Designing an antibody against a charged, greasy patch on a bacterial acetyltransferase

Some protein surfaces ask a binder to do two jobs at once. This one has greasy strand residues that need to be covered, and close beside them sit arginines, a lysine and acidic side chains that do best with a partner of opposite charge. A loop carrying an exposed tyrosine, a glycine and a proline adds a third kind of surface. An antibody here has to fill the greasy part without leaving the charges unanswered.

The target is the [ribosomal protein bS18]-alanine N-acetyltransferase from a Gammaproteobacteria bacterium, an enzyme that acetylates the N-terminal alanine of a ribosomal protein. The binder is an antibody Fv, with one heavy and one light variable domain. The structures and outcomes below are all computed: they are predicted changes in binding, not measured ones, and whether any of these designs really binds is unknown. Residues are numbered sequentially along each chain, not by an antibody scheme.

Target sequence: MAADPSLGAIRFRAMGGLDLDTVVKIETESYEFPWLRRTFEDCLTASYECWIGELLGREERDEIIGHGILNVSADEAHLLNICVKKQSQGRGFGRDIVGYLIDRAKAKRAQTMFLEVRPSNAIARELYDSVGFRQIGIRKGYYPALEGREDGLVLALSLDGE

Starting antibody, heavy then light: VH: EVQLVQSGAEVKKPGESLKISCKGSGYSPTSPFMHWVRQAPGQRLEWMGSIDIEYREPAYNQKFKDRFVFSLDTSVSTAYLQISSLKAEDTAVYYCAREEFLGLRYWGQGTTVTVSS VL: DIQMTQSPSSVSASVGDRVTITCSASQGDIDMINWYQQKPGKAPKLLIYHISYLKSGVPSRFSGSGSGTDFTLTISSLQPEDFATYYCQYLDWDDVTFGGGTKLEIK

Folding the sequences together gives this model.
Amino acid sequence: MAADPSLGAIRFRAMGGLDLDTVVKIETESYEFPWLRRTFEDCLTASYECWIGELLGREERDEIIGHGILNVSADEAHLLNICVKKQSQGRGFGRDIVGYLIDRAKAKRAQTMFLEVRPSNAIARELYDSVGFRQIGIRKGYYPALEGREDGLVLALSLDGE
Amino acid sequence: EVQLVQSGAEVKKPGESLKISCKGSGYSPTSPFMHWVRQAPGQRLEWMGSIDIEYREPAYNQKFKDRFVFSLDTSVSTAYLQISSLKAEDTAVYYCAREEFLGLRYWGQGTTVTVSS
Amino acid sequence: DIQMTQSPSSVSASVGDRVTITCSASQGDIDMINWYQQKPGKAPKLLIYHISYLKSGVPSRFSGSGSGTDFTLTISSLQPEDFATYYCQYLDWDDVTFGGGTKLEIK
């Protein structure tokens, strides 16, 4: 395989119940308001696409470095959750996970991908903008916050980019 | 696919109470909000409020904050609307509706409530 | 509180007609505007979300437009199955308002 970690290091596989301890740990360490374990469990029991990103190990086992959750319903795809392990951030893995989820949505013939993001999440907003997402609206008070609630920005990406 | 099944029709007298159930299946974790909407005979849809399922935080339309209580039993995937001190003007069809991405995409079949002396 | 004023309250039209329903918001700079169809004795169904996005499975004769305070639902060529009441809606988790509805009868 390629020696370049950005080209061949990350592998995607379906999330299973045995991954949840690690997924919840990564999520909790990365977010002030992480998804709860039961939320991931519910996604696994629904028809959602739940994906693990791993770095290929050499003399050690593969390392889980992030996850992504996607729901595709007919022509619509909804990017529900994306997370990169804190120690692995800043290496382009977030973009790799988003790209994989976009590929999955296209394979299921979705025409548009949507997501919500906190205005305060500058890193995610910059990533989504660089991929071509555009803001289409605001959900007032969508997210919980330390004091009150925070708005959710609603972003959309056209997938038919023919 | 998410389905919402509500409890059956109710005939009540003024002053009584009732509790409408809304049982979900095909569970959707993507939106935490369950909404309650009522429609009196021949009238417009009227939003009663919502509840954040994950954080159990209700928001009530000001009109409905005194006699109407939203609650959840996540062990059986069920949302509840409790109405106390029923009045004749509470005669309506009551809907639960689950929000999913920018809209109320899943609706219960409605529970008809008739309040008469 | 945002108020939604919907017009007309009712309309009779023939199969093949173009029908336009309007909804005016009491405040500007809102864009979480949805449209629902409700047939007698049934729960509403989402048609259009965020002004102009057509929900999957909704016929292309339905379209939505608008900005500022004024929003429009258009049915370009009315079909017999379009007999229903139509509602606009402003949607937020703690502030939701439906318009008064437009009853569409087909001659």

In the starting model, heavy Phe101 reached into the greasy patch, packing on the target's His78, Phe114, Glu116 and Val154. Charged pairs surrounded it: heavy Arg105 with the target's Glu76, heavy Glu99 with Arg139, and heavy Asp52 and Glu57 with Arg149. Heavy Pro29 packed against Thr39, Asp42, Cys43 and Tyr48 at one edge, while light Tyr49, His50 and Tyr53 covered Glu76, Phe114 and Ile136. Each round below changed a few residues of the incumbent, the best design so far.

The first round combined heavy Y27V, heavy F33I and light L54Y. Computed binding went down sharply, and the starting design stayed the incumbent. Heavy Tyr27 had packed on the target's Asp42, and heavy Phe33 on Tyr142; Val27 and Ile33 made only marginal contacts. Light residue 54 stayed at the fringe near Glu76 either way, but its neighbor Tyr49 lost a hydrogen bond to Glu76. A likely contributor is the loss of aromatic surface on the heavy chain, though the three mutations cannot be separated.

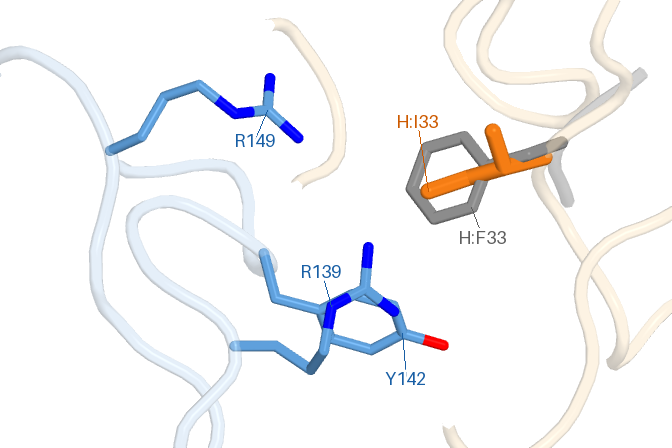
Heavy F33I with the target's Arg139, Tyr142 and Arg149; the old side chain is gray, the new one orange and the target's residues blue. Each close-up shows one of several predicted models, with close polar atoms joined by dashes; the discussion ignores those that don't recur across predictions.

Next came heavy P29T with heavy F101G. The pair underperformed the incumbent in silico and was dropped. Thr29 kept only a slight contact with the target's Thr39, where Pro29 had packed on four residues. Gly101 has no side chain, so the packing of Phe101 on His78, Phe114, Glu116 and Val154 was gone. That emptied greasy contact probably hurt, but the round does not show how the cost was split.

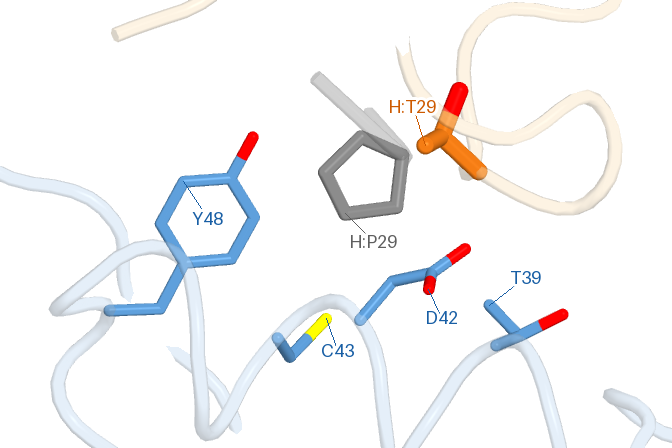
Heavy P29T with the target's Thr39, Asp42, Cys43 and Tyr48.

Another round tried heavy Y55D and heavy L102P together. The modelled interaction got weaker, so the incumbent was kept. Tyr55 had packed on the target's Pro144, whereas Asp55 came only loosely near Arg149. Leu102 had packed on Arg139 and Val154, and Pro102 held no steady contact. The lost packing at both sites may explain the drop, but the result does not say which mutation mattered.

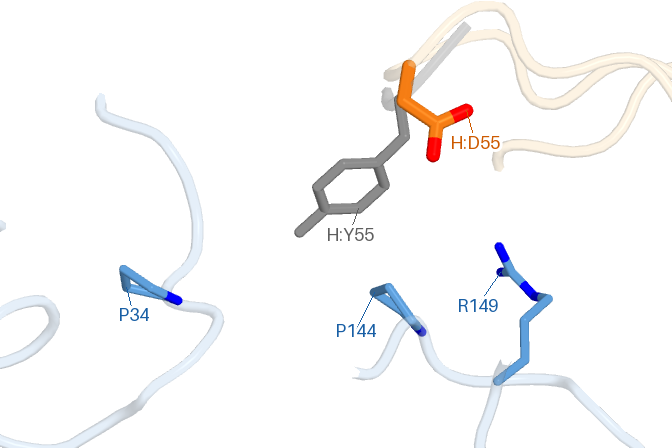
Heavy Y55D with the target's Pro34, Pro144 and Arg149.

Heavy P29M, heavy R105I and light L91I were then tested as a set. Computed binding went down, and none of the three was carried forward. Met29 made only light contact with the target's Thr39 and Asp42. Ile105, being uncharged, could not keep the salt bridge to Glu76. Light residue 91 stayed at the margin of Arg139 in both forms. New polar contacts from light Lys55 and Ser56 to Glu76 and Asp75 appeared, evidently without making up the difference.

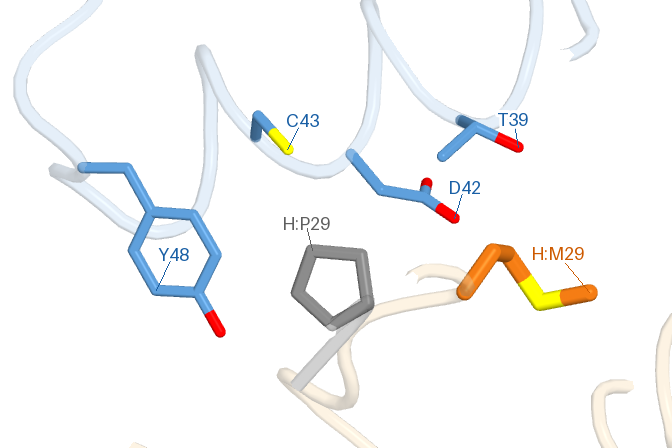
Heavy P29M with the target's Thr39, Asp42, Cys43 and Tyr48.

The following round joined heavy Y27I, heavy P32L and heavy E99D. Predicted binding held about level, and the incumbent stayed in place. Ile27 touched the target's Asp42 less firmly than Tyr27 had, while Leu32 packed on Tyr142, which Pro32 had only grazed. Asp99 kept the salt bridge to Arg139, as expected of a side chain with the same charge. The small loss and the small gain may have offset each other.

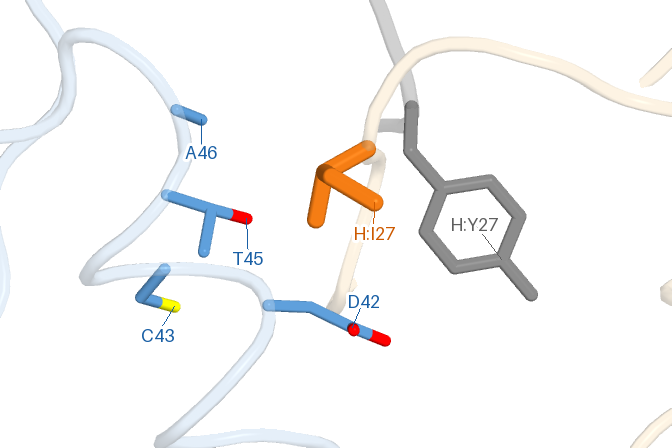
Heavy Y27I with the target's Asp42, Cys43, Thr45 and Ala46.

Heavy P32K and light W93Y were introduced together. This pair outperformed the incumbent in silico and replaced it. Lys32 packed on the target's Tyr142, where Pro32 had made only slight contact; a lysine's long carbon chain can do this despite its charge. Light Tyr93 still packed on Gly141 and Arg149, but the hydrogen bond from the Trp93 side chain to the backbone of Gly141 was gone. The added contact at Tyr142 is a plausible source of the gain, not a proven one.

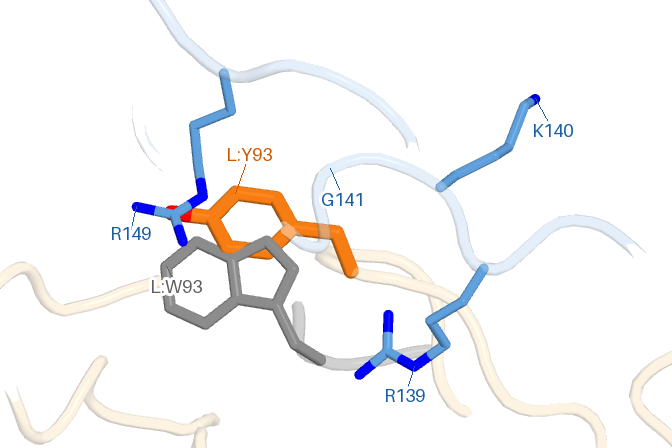
Light W93Y with the target's Arg139, Lys140, Gly141 and Arg149.

Heavy Y55D came back, now alongside light Y93W, which reversed one of the mutations just adopted. Computed binding was essentially unchanged, and the incumbent kept Tyr at both positions. Asp55 gave up packing on the target's Phe33 and Pro144 but formed a salt bridge with Arg149. Trp93 regained its hydrogen bond to the backbone of Gly141 and kept its packing. It seems that the new polar contacts roughly paid for the lost packing and no more.

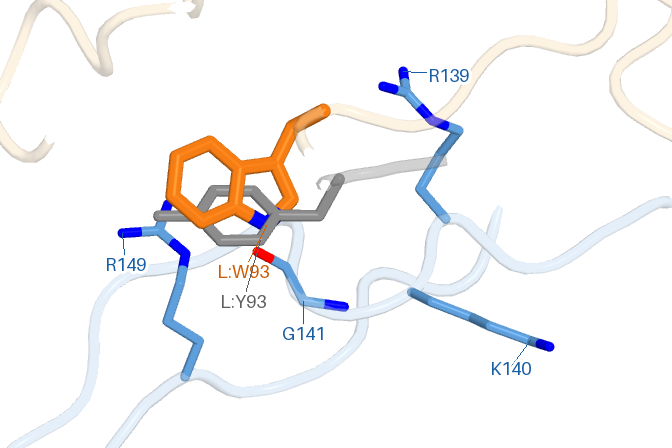
Light Y93W with the target's Arg139, Lys140, Gly141 and Arg149.

Heavy T30L, heavy L102P and light M32I made up the next set. The modelled interaction got stronger, and all three were carried forward. Leu30 packed on the target's His78 as well as Leu80, which Thr30 had already touched. Light Ile32 packed on Ile138 and Arg139, where Met32 had packed on Gly137. Pro102 again lost contact with the target, this time giving up Leu102's packing on Val154. Larger greasy contact at heavy 30 probably helped, and the loss at heavy 102 was evidently affordable in this company.

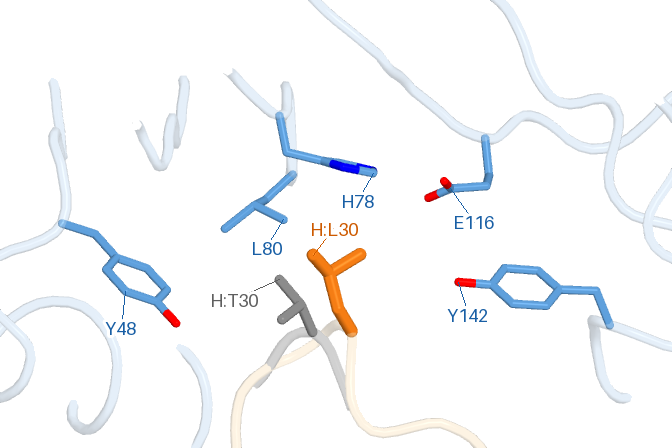
Heavy T30L with the target's Tyr48, His78, Leu80, Glu116 and Tyr142.

Heavy Y55S, light D31T and light V96T followed. Computed binding went up again, and this triple mutant became the incumbent. Ser55 gave up Tyr55's packing on the target's Pro144 and only skimmed Arg149, yet nearby heavy Asp52 now packed on that arginine. Light Thr31 kept the contact with Gly137 and added a hydrogen bond from its side chain to the backbone of Ile138. Light residue 96 had no steady contact before or after. The extra hydrogen bond may have contributed, but the contacts do not settle which mutation was responsible.

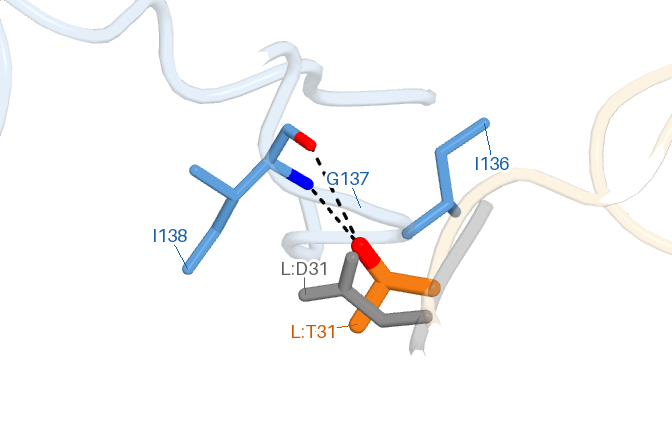
Light D31T with the target's Ile136, Gly137 and Ile138.

Heavy P29W, heavy F33E and light Y90D were tried on this new background. The set fared far worse in the predictions, and the incumbent survived. Pro29 had been packing on the target's Trp35, Thr39 and Cys43, but the much larger Trp29 only brushed Asp42. Phe33 had packed on Arg139, Tyr142 and Arg149; Glu33 held nothing steadily, despite the arginines nearby. Light Asp90 lost a marginal contact with Lys140. The whole antibody also shifted on the target, so the damage cannot be pinned on one residue.

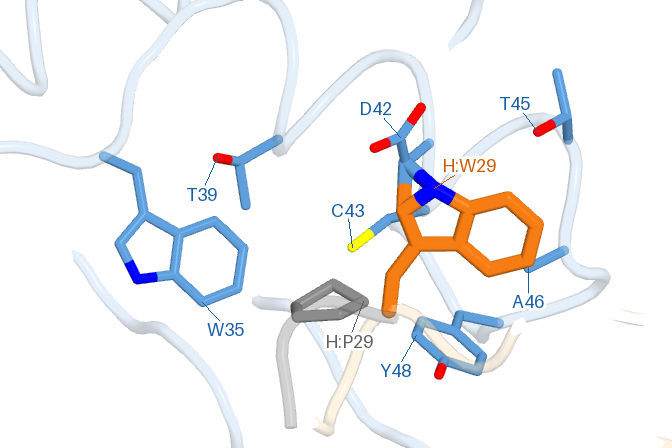
Heavy P29W with the target's Trp35, Thr39, Asp42, Cys43, Thr45, Ala46 and Tyr48.

Three light-chain mutations came next: Y49R, H50L and Y93W. Together they underperformed the incumbent in silico and were set aside. Arg49 made a salt bridge with the target's Glu76, but Tyr49's packing on Phe114 disappeared. Leu50 only lightly touched Ile136 and Val154, on which His50 had packed. Trp93 gained a side-chain hydrogen bond to the backbone of Gly141, in place of Tyr93's backbone-to-backbone bond with Lys140. One reading is that a new charge pair did not repay the lost aromatic packing.

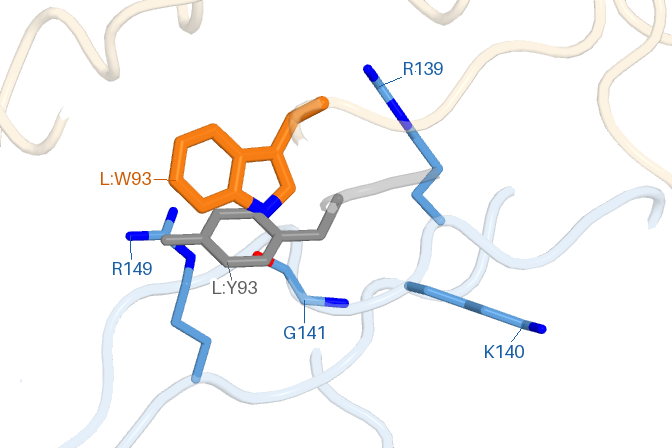
Light Y93W with the target's Arg139, Lys140, Gly141 and Arg149.

Heavy F33Q, heavy R105K and light S56Y formed another combination. Predicted binding fell, and the incumbent remained. Gln33 lost all of Phe33's packing. Lys105 has the same charge as arginine, yet it no longer paired with the target's Glu76 and sat loosely near Ser73. Light Tyr56 did pack on Ala74 and Asp75, which Ser56 had barely reached. Heavy Asp52 also lost its salt bridge with Arg149. The new tyrosine contact was probably outweighed by these losses.

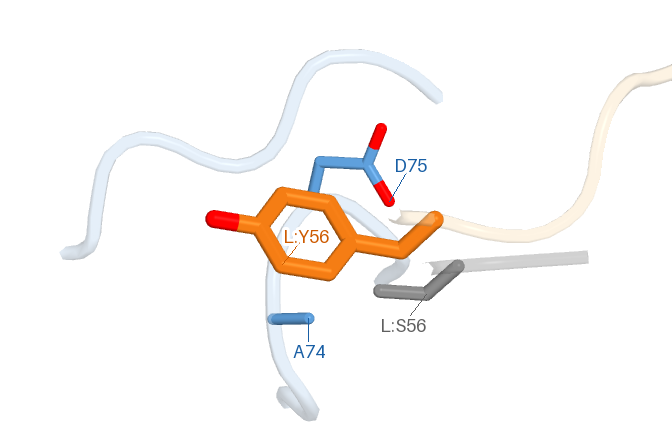
Light S56Y with the target's Ala74 and Asp75.

Heavy L30T, heavy K32P and light T31D each returned a position to its starting residue. The modelled interaction weakened, and the incumbent was retained. Thr30 packed on the target's Trp35 but gave up Leu30's contacts with His78 and Leu80. Pro32 still packed on Tyr142, and light Asp31 kept both the packing on Gly137 and the hydrogen bond to the backbone of Ile138. The clearest local loss was therefore the greasy contact of Leu30, which probably accounts for part of the drop.

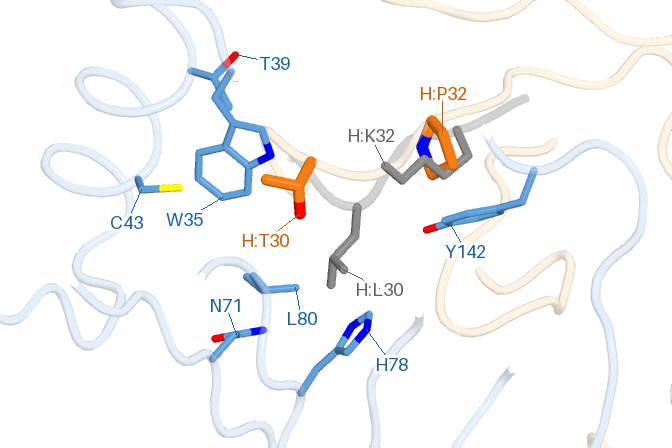
Heavy L30T and heavy K32P with the target's Trp35, Thr39, Cys43, Asn71, His78, Leu80 and Tyr142.

Heavy D52F, heavy S55R and light Y93R were the mutations in the next round. Computed binding went down, and the incumbent was not replaced. Phe52 packed on the target's Pro144 and Arg149 but could not keep Asp52's salt bridge. Arg55 packed on Pro144 and hydrogen-bonded to the backbones of Ala145 and Gly148. Light Arg93 packed on Lys140 and Gly141, with its positive charge close to that of Arg149. Removing a negative charge and adding two positive ones beside an arginine is a likely reason for the decline, though the three effects are mixed.

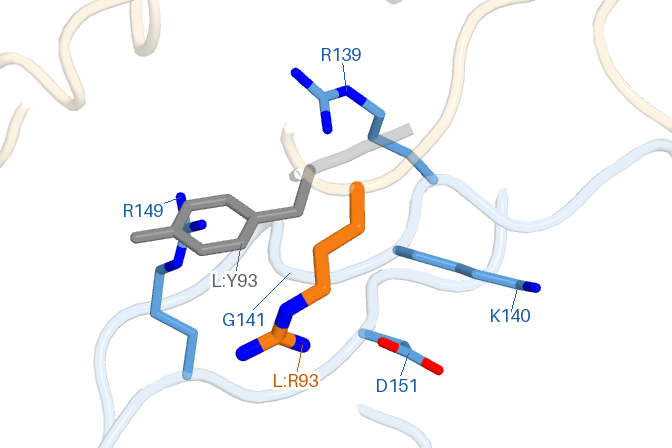
Light Y93R with the target's Arg139, Lys140, Gly141, Arg149 and Asp151.

That was the last round, and the best design overall was the one that had introduced heavy Y55S, light D31T and light V96T. It also carried heavy T30L, P32K and L102P and light M32I and W93Y from earlier rounds. Its predicted binding was far better than that of the starting antibody.

Best design, heavy then light: VH: EVQLVQSGAEVKKPGESLKISCKGSGYSPLSKFMHWVRQAPGQRLEWMGSIDIESREPAYNQKFKDRFVFSLDTSVSTAYLQISSLKAEDTAVYYCAREEFPGLRYWGQGTTVTVSS VL: DIQMTQSPSSVSASVGDRVTITCSASQGDITIINWYQQKPGKAPKLLIYHISYLKSGVPSRFSGSGSGTDFTLTISSLQPEDFATYYCQYLDYDDTTFGGGTKLEIK

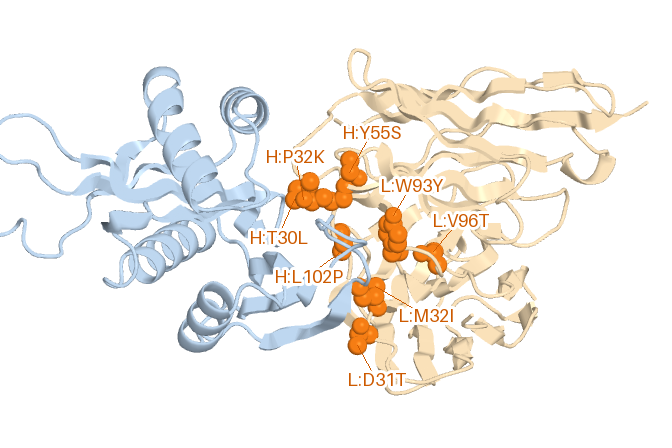
The whole final complex, with the target in pale blue, the binder in pale orange and the side chains that differ from the start as orange spheres.

What does this target want from a binder? The predictions favor an aromatic residue at heavy 33, against the target's Arg139, Tyr142 and Arg149: Ile, Glu and Gln all appeared in losing sets. They favor keeping the compact Pro at heavy 29, since Thr, Met and Trp each lost most of its contacts, and Leu at heavy 30, over His78 and Leu80. Heavy Phe101 and light Tyr49 and His50 look worth keeping over the greasy strands, although each was tested only in combination.

Charge needs equal care. The predictions favor acidic residues facing the arginines: Asp52 and Glu57 on the heavy chain for Arg149, and Glu99 for Arg139, where Asp also served. Heavy Arg105 suits Glu76, and neither Ile nor Lys kept that bridge. At heavy 32, Lys and Leu both packed on Tyr142, so reach may matter more than charge there.

Other positions are more forgiving. Light 93 accepted Tyr or Trp with no clear preference, while Arg came with a loss. Heavy 55 did well as Ser, and heavy 102 could be a non-contacting Pro in the right background. The main things to avoid are stripping aromatic packing from the center, placing positive charge beside Arg149, and assuming that a new contact will pay for an old one. Because every round changed several residues at once, these remain leanings to test one mutation at a time.